A largely β-sheet surface poses an awkward chemical problem: a binder has to bury enough of a shallow face to pay for stripping water from its polar and charged groups. Here that surface belonged to an acyl-CoA thioester hydrolase from Streptomyces, and the binder was a 113-residue nanobody.

Target sequence: MRVRVPFSDVDMHGHVHNGVYFSYVETALNTFLREAGLSGSFDPQRNDVVYHVRRTEFVYHSPAGFEDLLDVTPHVSRVGTKSLTFAAAVTRAEDGRPVADAEVVWVCVDRRSGRTTPVPGPTRAALASAAAERLAPAPEDG

Starting nanobody: QVQLQESGGGLVQAGGSLRLSCAASGNIYRLFRMGWYRQAPGKEREFVAAIIYDGTASYADSVKGRFTISRDNAKNTVYLQMNSLKPEDTAVYYCASFMLKYWGQGTQVTVSS

Folding the sequences together gives this model.
Amino acid sequence: MRVRVPFSDVDMHGHVHNGVYFSYVETALNTFLREAGLSGSFDPQRNDVVYHVRRTEFVYHSPAGFEDLLDVTPHVSRVGTKSLTFAAAVTRAEDGRPVADAEVVWVCVDRRSGRTTPVPGPTRAALASAAAERLAPAPEDG
Amino acid sequence: QVQLQESGGGLVQAGGSLRLSCAASGNIYRLFRMGWYRQAPGKEREFVAAIIYDGTASYADSVKGRFTISRDNAKNTVYLQMNSLKPEDTAVYYCASFMLKYWGQGTQVTVSS
């Protein structure tokens, strides 16, 4: 997902507010799931479970400013029993230089009871398939 | 729980080449983005190069065009091919995992004039 940093996203120092990167990452995760054909697995109106953010962690490498072009690249990091872990890299589109790294943990919750519950089997299979597509065969040394 | 082991450092004459390797073990999902950093005596550790799982690479300006980062996902290994080495490239080179959570012990690269 590519983002051009708007004026409203920068602070008085001319840098993107730290909290804004969370919004970029969440949008990228939802876009990734939609483009991979996985929206149905995460639609609360079509499923007995919902996903809540349990934890988010960021490492900031370099600042970004107004009108910078950023690429937000999500990845399925781990499929747990009751949780999903996503990674996202925020990089400069121009040269790939690191801006921020993110790790986001979603917990699977039964919509009726509100209790944590195992990730449904079809959802687990779909995420495993999407993760396998992103793990390319061994490349030659380049 | 990731373990990182660098290798391939050594002494080389200016204009020479070296290839560094970083073998990783443990939770492979922590290998999403891997990077090389270097630290010369009395200086701060600086970014050299990074590569994400799909092969997209980035470089510090000081090494662009001379260094190439690559990865072999089947071996969980990241490489840094260093060409046209200069005395200012002399440093301890460190491999780092995604989120900078795990670091190798470092490998010394010394470039003589």

All structures and binding effects described here were computed, and none was measured in a laboratory. Numbering runs sequentially along each chain, not by an antibody scheme, and substitutions were always in the nanobody. Each design was built from and compared with the best so far, the reference. The first reference was the starting nanobody, which could not be placed reliably on the target.

The first design changed tyrosine 53 and serine 58, both in CDR2, to arginine. With these substitutions, binding was predicted to weaken. No dependable binding mode emerged, so there were no contacts to explain why.

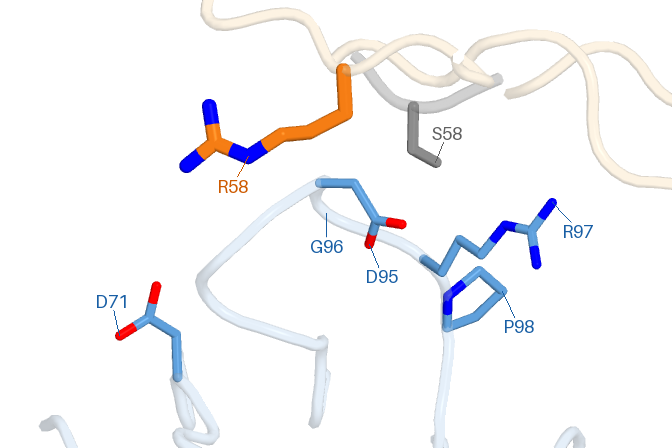
Serine 58 to arginine, with the old side chain gray, the new one orange, and target Asp71 and Asp95 through Pro98 blue. The close-ups each come from a single predicted structure, whose polar contacts are dashed; the text goes by what most predictions agree on, which may be fewer bonds.

Next came arginine 30 to glutamate in CDR1, with phenylalanine 98 to serine and leucine 100 to alanine in CDR3. This nanobody was expected to bind more loosely. Its placement also stayed uncertain, though trimming two hydrophobic side chains may have left less surface to bury.

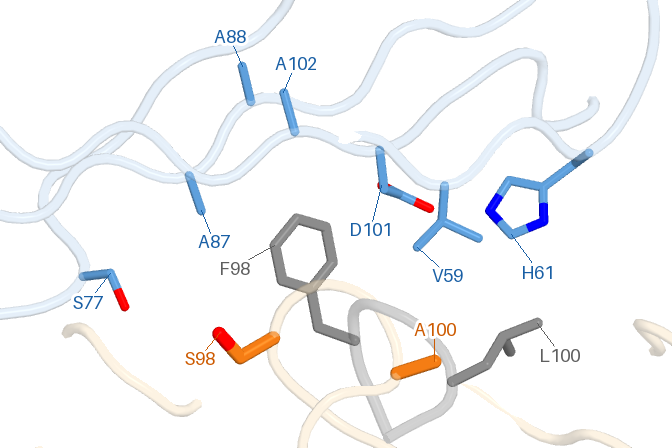
Phenylalanine 98 to serine and leucine 100 to alanine, with target Val59, His61, Ala87 and Asp101.

The third design touched every CDR: tyrosine 29 to phenylalanine, isoleucine 52 to histidine and methionine 99 to leucine. The computed effect was unfavorable. The complex remained undefined, and no single substitution could be blamed.

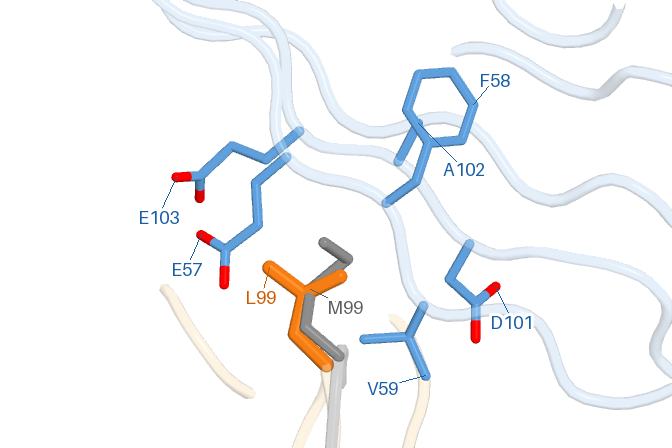
Methionine 99 to leucine, with target Glu57 through Val59 and Asp101 through Glu103.

Serine 58 was then changed to tyrosine alone. With this substitution, binding was predicted to strengthen greatly, and the design became the reference. The nanobody now took a definite position, with its Tyr58 hydrogen-bonded to target Asp71 and lying against target Thr91 and Gly96. Glycine leaves its backbone exposed, and the ring probably covered a flat patch that serine could scarcely reach.

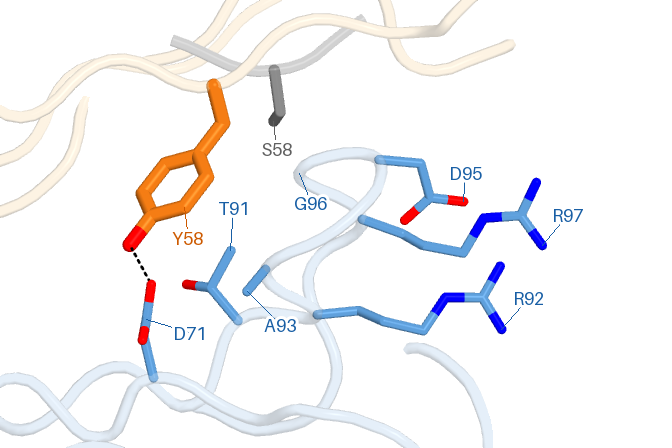
Serine 58 to tyrosine, with target Asp71, Thr91, Asp95 and Gly96.

The next design combined arginine 33 to glycine, isoleucine 52 to alanine and phenylalanine 98 to tyrosine. The CDR1 arginine had met target Pro98 and formed a salt bridge with target Asp101. The isoleucine had grazed target Thr73 and Ala89, while the phenylalanine had covered target Ala87 through Ala89 and Asp101. The variant was expected to bind far more loosely. It lost its defined placement, plausibly through removal of the salt bridge or burial of a hydroxyl against the alanines.

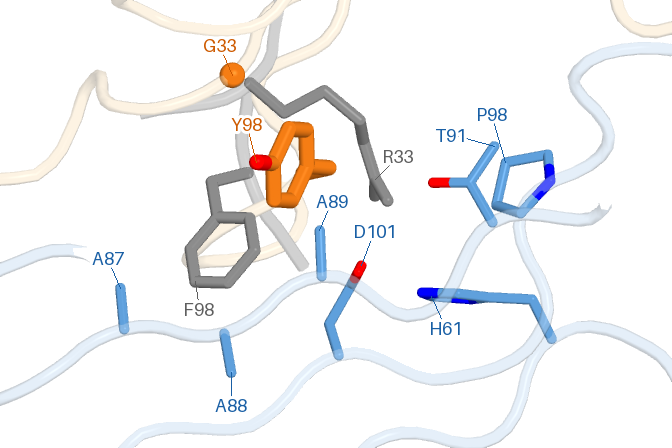
Phenylalanine 98 to tyrosine and arginine 33 to glycine, laid onto the earlier design's pose, with target Ala87 through Ala89, Pro98 and Asp101.

In CDR2, aspartate 54 to glutamate was paired with tyrosine 58 to phenylalanine. The aspartate had no lasting partner, whereas the tyrosine hydrogen-bonded to target Asp71. The modelled effect was strongly unfavorable, and no reliable complex remained. The hydroxyl may have mattered in this arrangement, but the longer acid could also have contributed.

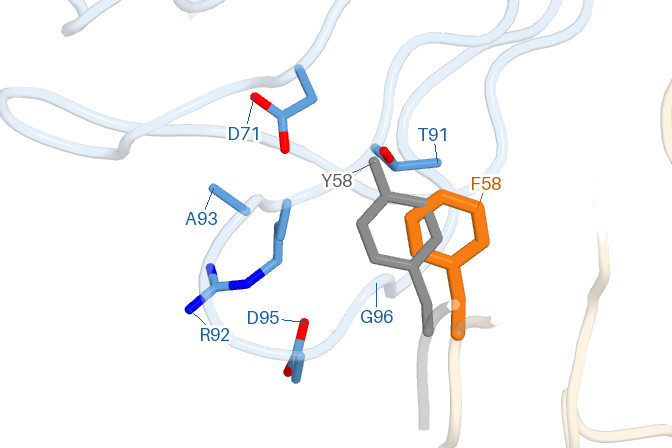
Tyrosine 58 to phenylalanine, with target Asp71, Thr91 and Gly96.

Phenylalanine 32 to leucine came with alanine 50 to serine and leucine 100 to serine. The CDR1 phenylalanine had rested on target Thr73, His75 and Ala87 through Ala89, and the leucine on target His61, while the alanine made no consistent contact. With these changes, binding was predicted to weaken sharply. The placement became uncertain, perhaps because leucine covered the flat alanine patch less well than a ring, or because CDR3 lost hydrophobic surface.

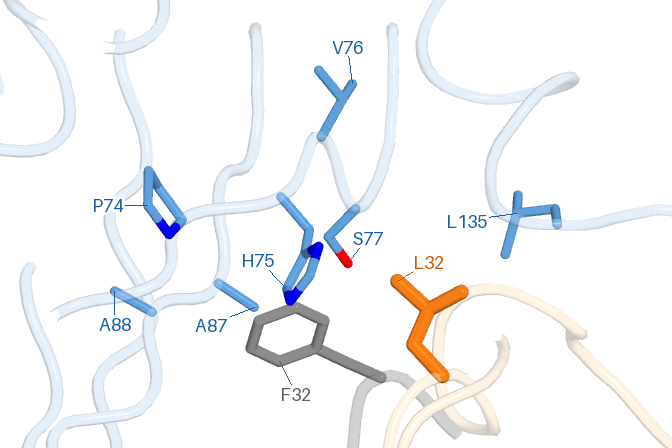
Phenylalanine 32 to leucine, with target His75, Ser77, Ala87 and Ala88.

Another CDR2 design took aspartate 54 to tyrosine and tyrosine 59 to leucine. Of the old residues, only the tyrosine had reached the target, brushing its Asp95. This nanobody was expected to bind much more loosely, and it had no settled orientation. Those sparse contacts did not explain so large a loss.

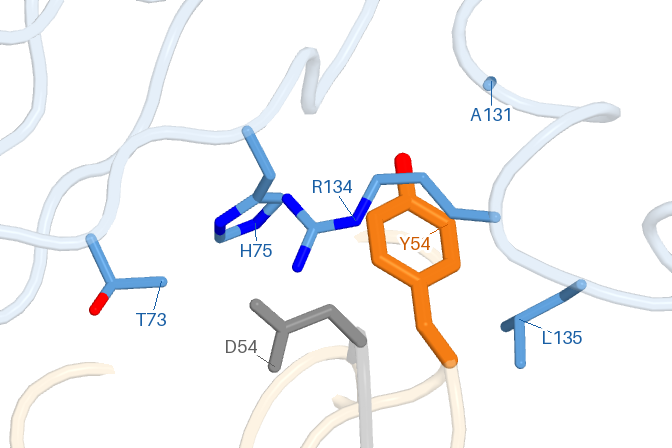
Aspartate 54 to tyrosine, with target Thr73, His75, Arg134 and Leu135.

Arginine 30 to glycine, alanine 50 to serine and aspartate 54 to threonine followed. Only the arginine had a steady partner, in a salt bridge with target Glu103. The computed effect was favorable, and all three substitutions were carried forward. The glycine made no lasting contact, while the serine and threonine skimmed target Pro98 and Thr73, respectively.

The whole nanobody had shifted. Its Ile28, Arg33 and Tyr58 gained packing against target Leu135, Asp101 and Arg97, in that order, while its Phe47 left target Gly96 and Pro98 and its Tyr53 left target His75. The new seating apparently outweighed the lost salt bridge, though no one substitution could be credited.

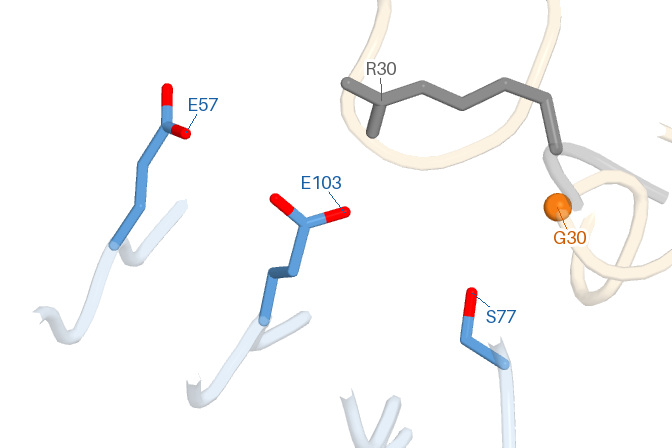
Arginine 30 to glycine, with target Glu57, Ser77 and Glu103.

The new reference received isoleucine 28 to asparagine, arginine 33 to leucine and tyrosine 58 to arginine. The isoleucine had touched target Leu135, the arginine target Pro98 and Asp101, and the tyrosine the target loop from Gly96 to Pro98. With these substitutions, predicted binding fell steeply. The model no longer settled on a complex, probably because several separate contacts were disturbed at once.

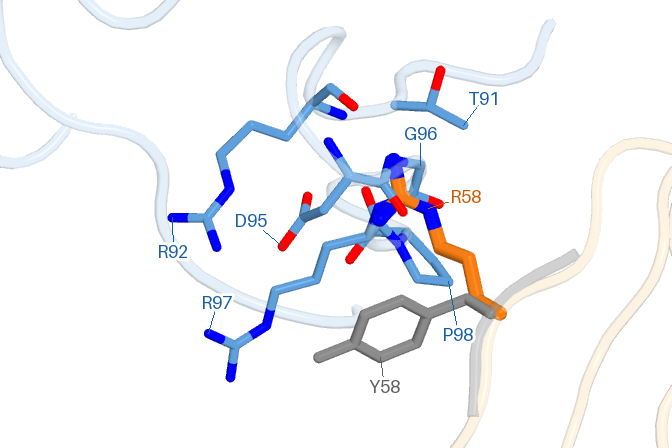
Tyrosine 58 to arginine, laid onto the earlier design's pose, with target Thr91 and Asp95 through Pro98.

Threonine 56 to phenylalanine was tried with leucine 100 to isoleucine. The CDR2 threonine had sat against target Gly96, and the leucine had only just reached target Val59. The variant was expected to bind far more loosely and could not be positioned reliably. A bulky ring may have crowded the target loop, although the branched isoleucine could not be excluded.

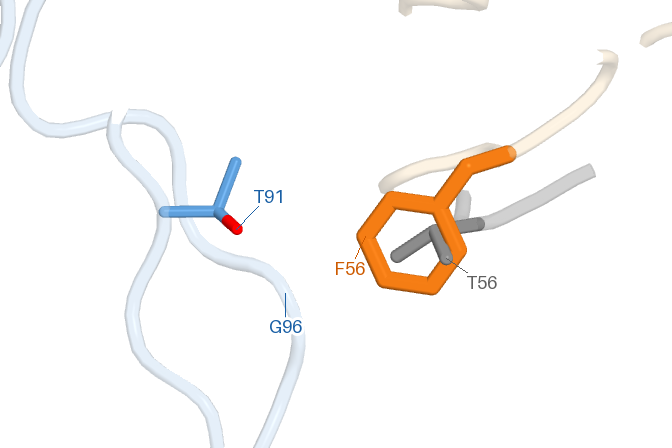
Threonine 56 to phenylalanine, with target Thr91 and Gly96.

Then came phenylalanine 32 to serine, tyrosine 53 to tryptophan and tyrosine 58 to serine. On the target, these rings had respectively covered the alanine patch with Thr73 and His75, helical Arg134, and the Gly96 loop. The predicted effect was unfavorable. Nanobody Ser32 kept only target His75, and nanobody Ser58 hardly met the loop. The tryptophan spread over target Thr73 through His75, Ala89 and Arg134, but seemingly could not repay the loss of two rings.

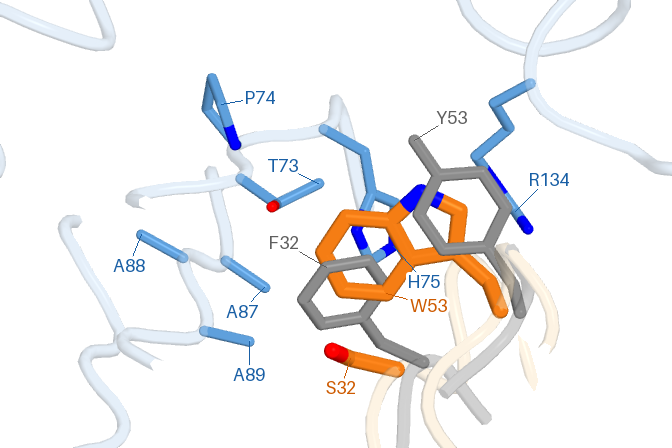
Tyrosine 53 to tryptophan and phenylalanine 32 to serine, with target Thr73 through His75, Ala87 through Ala89 and Arg134.

Asparagine 27 to tyrosine and leucine 100 to phenylalanine replaced residues that lightly touched target Ser77 and Val59, respectively. With both applied, binding was predicted to stay about the same, and the reference stood. The tyrosine remained marginal, while the phenylalanine settled against target Val59 and His61. Nanobody Met99 gained target Glu103, but nanobody Ile28 lost target Leu135, so the changes may have cancelled.

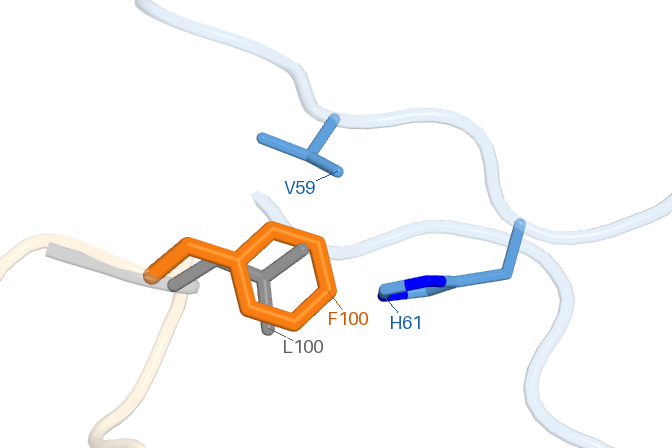
Leucine 100 to phenylalanine, with target Val59 and His61.

Methionine 99 to leucine was next made alone. This CDR3 side chain had spanned two target strands, at Glu57 through Val59 and at Asp101 and Ala102. The variant was expected to bind much like the reference and was not kept. Leucine covered nearly the same ground, trading target Phe58 for Glu103, which suggested that aliphatic bulk mattered more than sulfur.

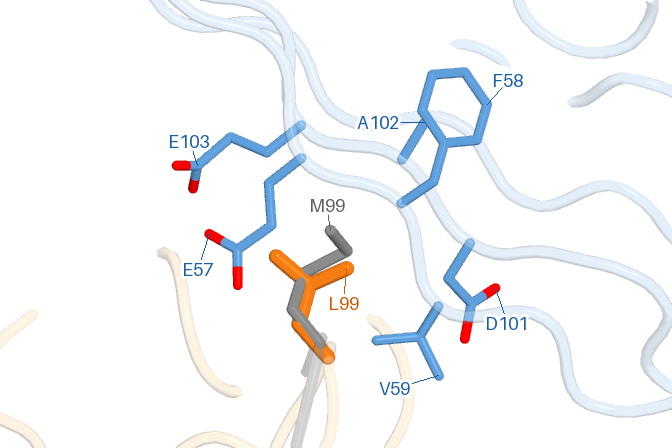
Methionine 99 to leucine, with target Glu57, Phe58, Val59, Asp101, Ala102 and Glu103.

Arginine 33 to tyrosine altered the residue that lay against target Pro98 and paired with target Asp101. The computed effect was unfavorable. The tyrosine only grazed those residues and target His61, and nanobody Lys101 lost its salt bridge to target Glu103. A new backbone hydrogen bond between nanobody Met99 and target Asp101 apparently did not replace the missing charge pairing.

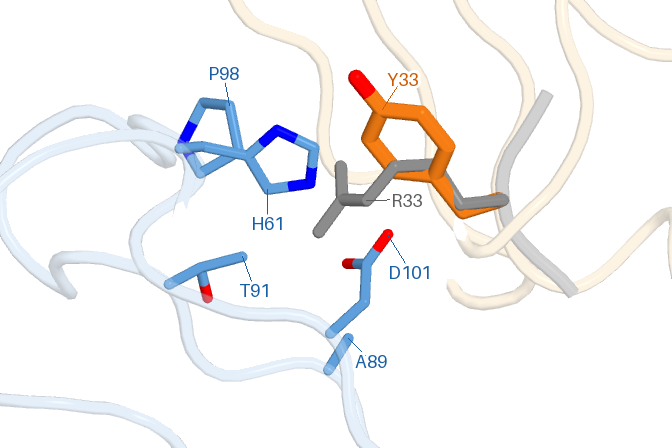
Arginine 33 to tyrosine, with target His61, Pro98 and Asp101.

Tyrosine 29 to serine was combined with tyrosine 53 to leucine. The first ring had contacted target Ser77, Ala131 and Leu135, and the second target Arg134. This nanobody was expected to bind more tightly and became the reference. The serine retained target Ser77, and the leucine met target His75 and Leu135, although nanobody Ile28 lost the latter. Smaller side chains may have fitted better beside the target helix, but their contributions were not separated.

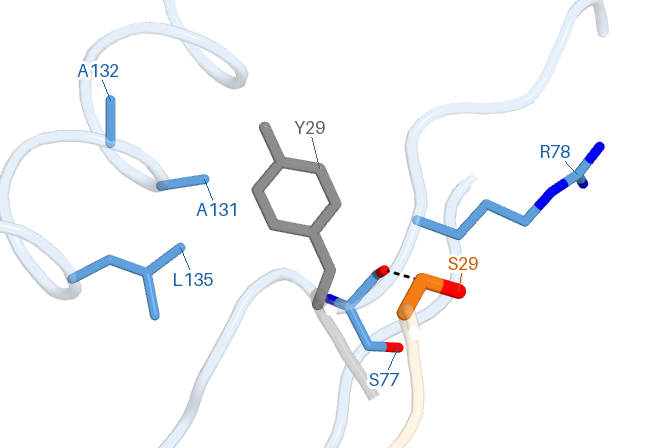
Tyrosine 29 to serine, with target Ser77, Ala131 and Leu135.

Tyrosine 58 to serine changed the residue that now lay along target Asp95 through Pro98. With this substitution, binding was predicted to weaken, so the tyrosine stayed. Serine made only glancing contact with the same loop. Since the tyrosine no longer hydrogen-bonded to target Asp71, its advantage here probably came from packing.

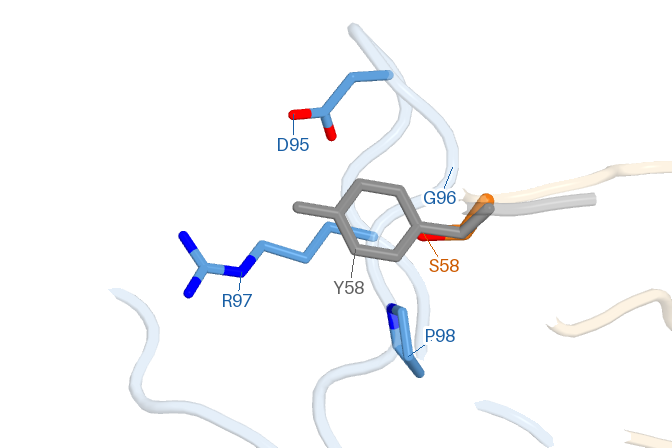
Tyrosine 58 to serine, with target Asp95, Gly96, Arg97 and Pro98.

The best design overall thus carried Ser29, Gly30, Ser50, Leu53, Thr54 and Tyr58. It had a confidently modelled interface and was predicted to bind far better than the starting nanobody.

Final sequence: QVQLQESGGGLVQAGGSLRLSCAASGNISGLFRMGWYRQAPGKEREFVASIILTGTAYYADSVKGRFTISRDNAKNTVYLQMNSLKPEDTAVYYCASFMLKYWGQGTQVTVSS

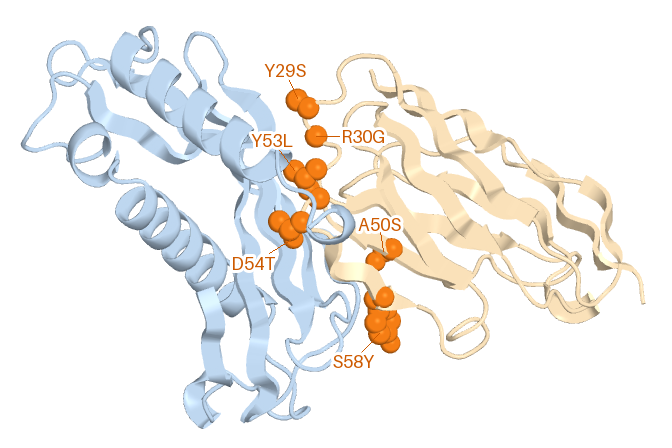
The whole final complex, with the target pale blue, the nanobody pale orange and side chains that differ from the start as orange spheres.

For this target, the predictions favored broad side chains over flat patches, supported by complementary charge. The clearest preferences, each isolated by a single substitution, were nanobody Tyr58 along the target's Gly96 loop and nanobody Arg33 opposite target Asp101. The binder's Phe32 and Phe98 covered the alanine-rich strands, though they were only ever changed alongside other residues. Binder position 99 accepted methionine or leucine, and position 100 appeared to accept leucine or phenylalanine near target Val59 and His61. Nanobody Lys101, never varied, paired with target Glu57 and Glu103 despite the like charge of nearby target Arg55.

Toward the edge, the predictions favored the binder's Ser29 and Leu53 as a pair, and its Gly30, Ser50 and Thr54 as a group. They argued against shrinking Tyr58 or removing the charge of Arg33 and, less directly, against replacing the two central phenylalanines or adding bulk at binder positions 54 and 56.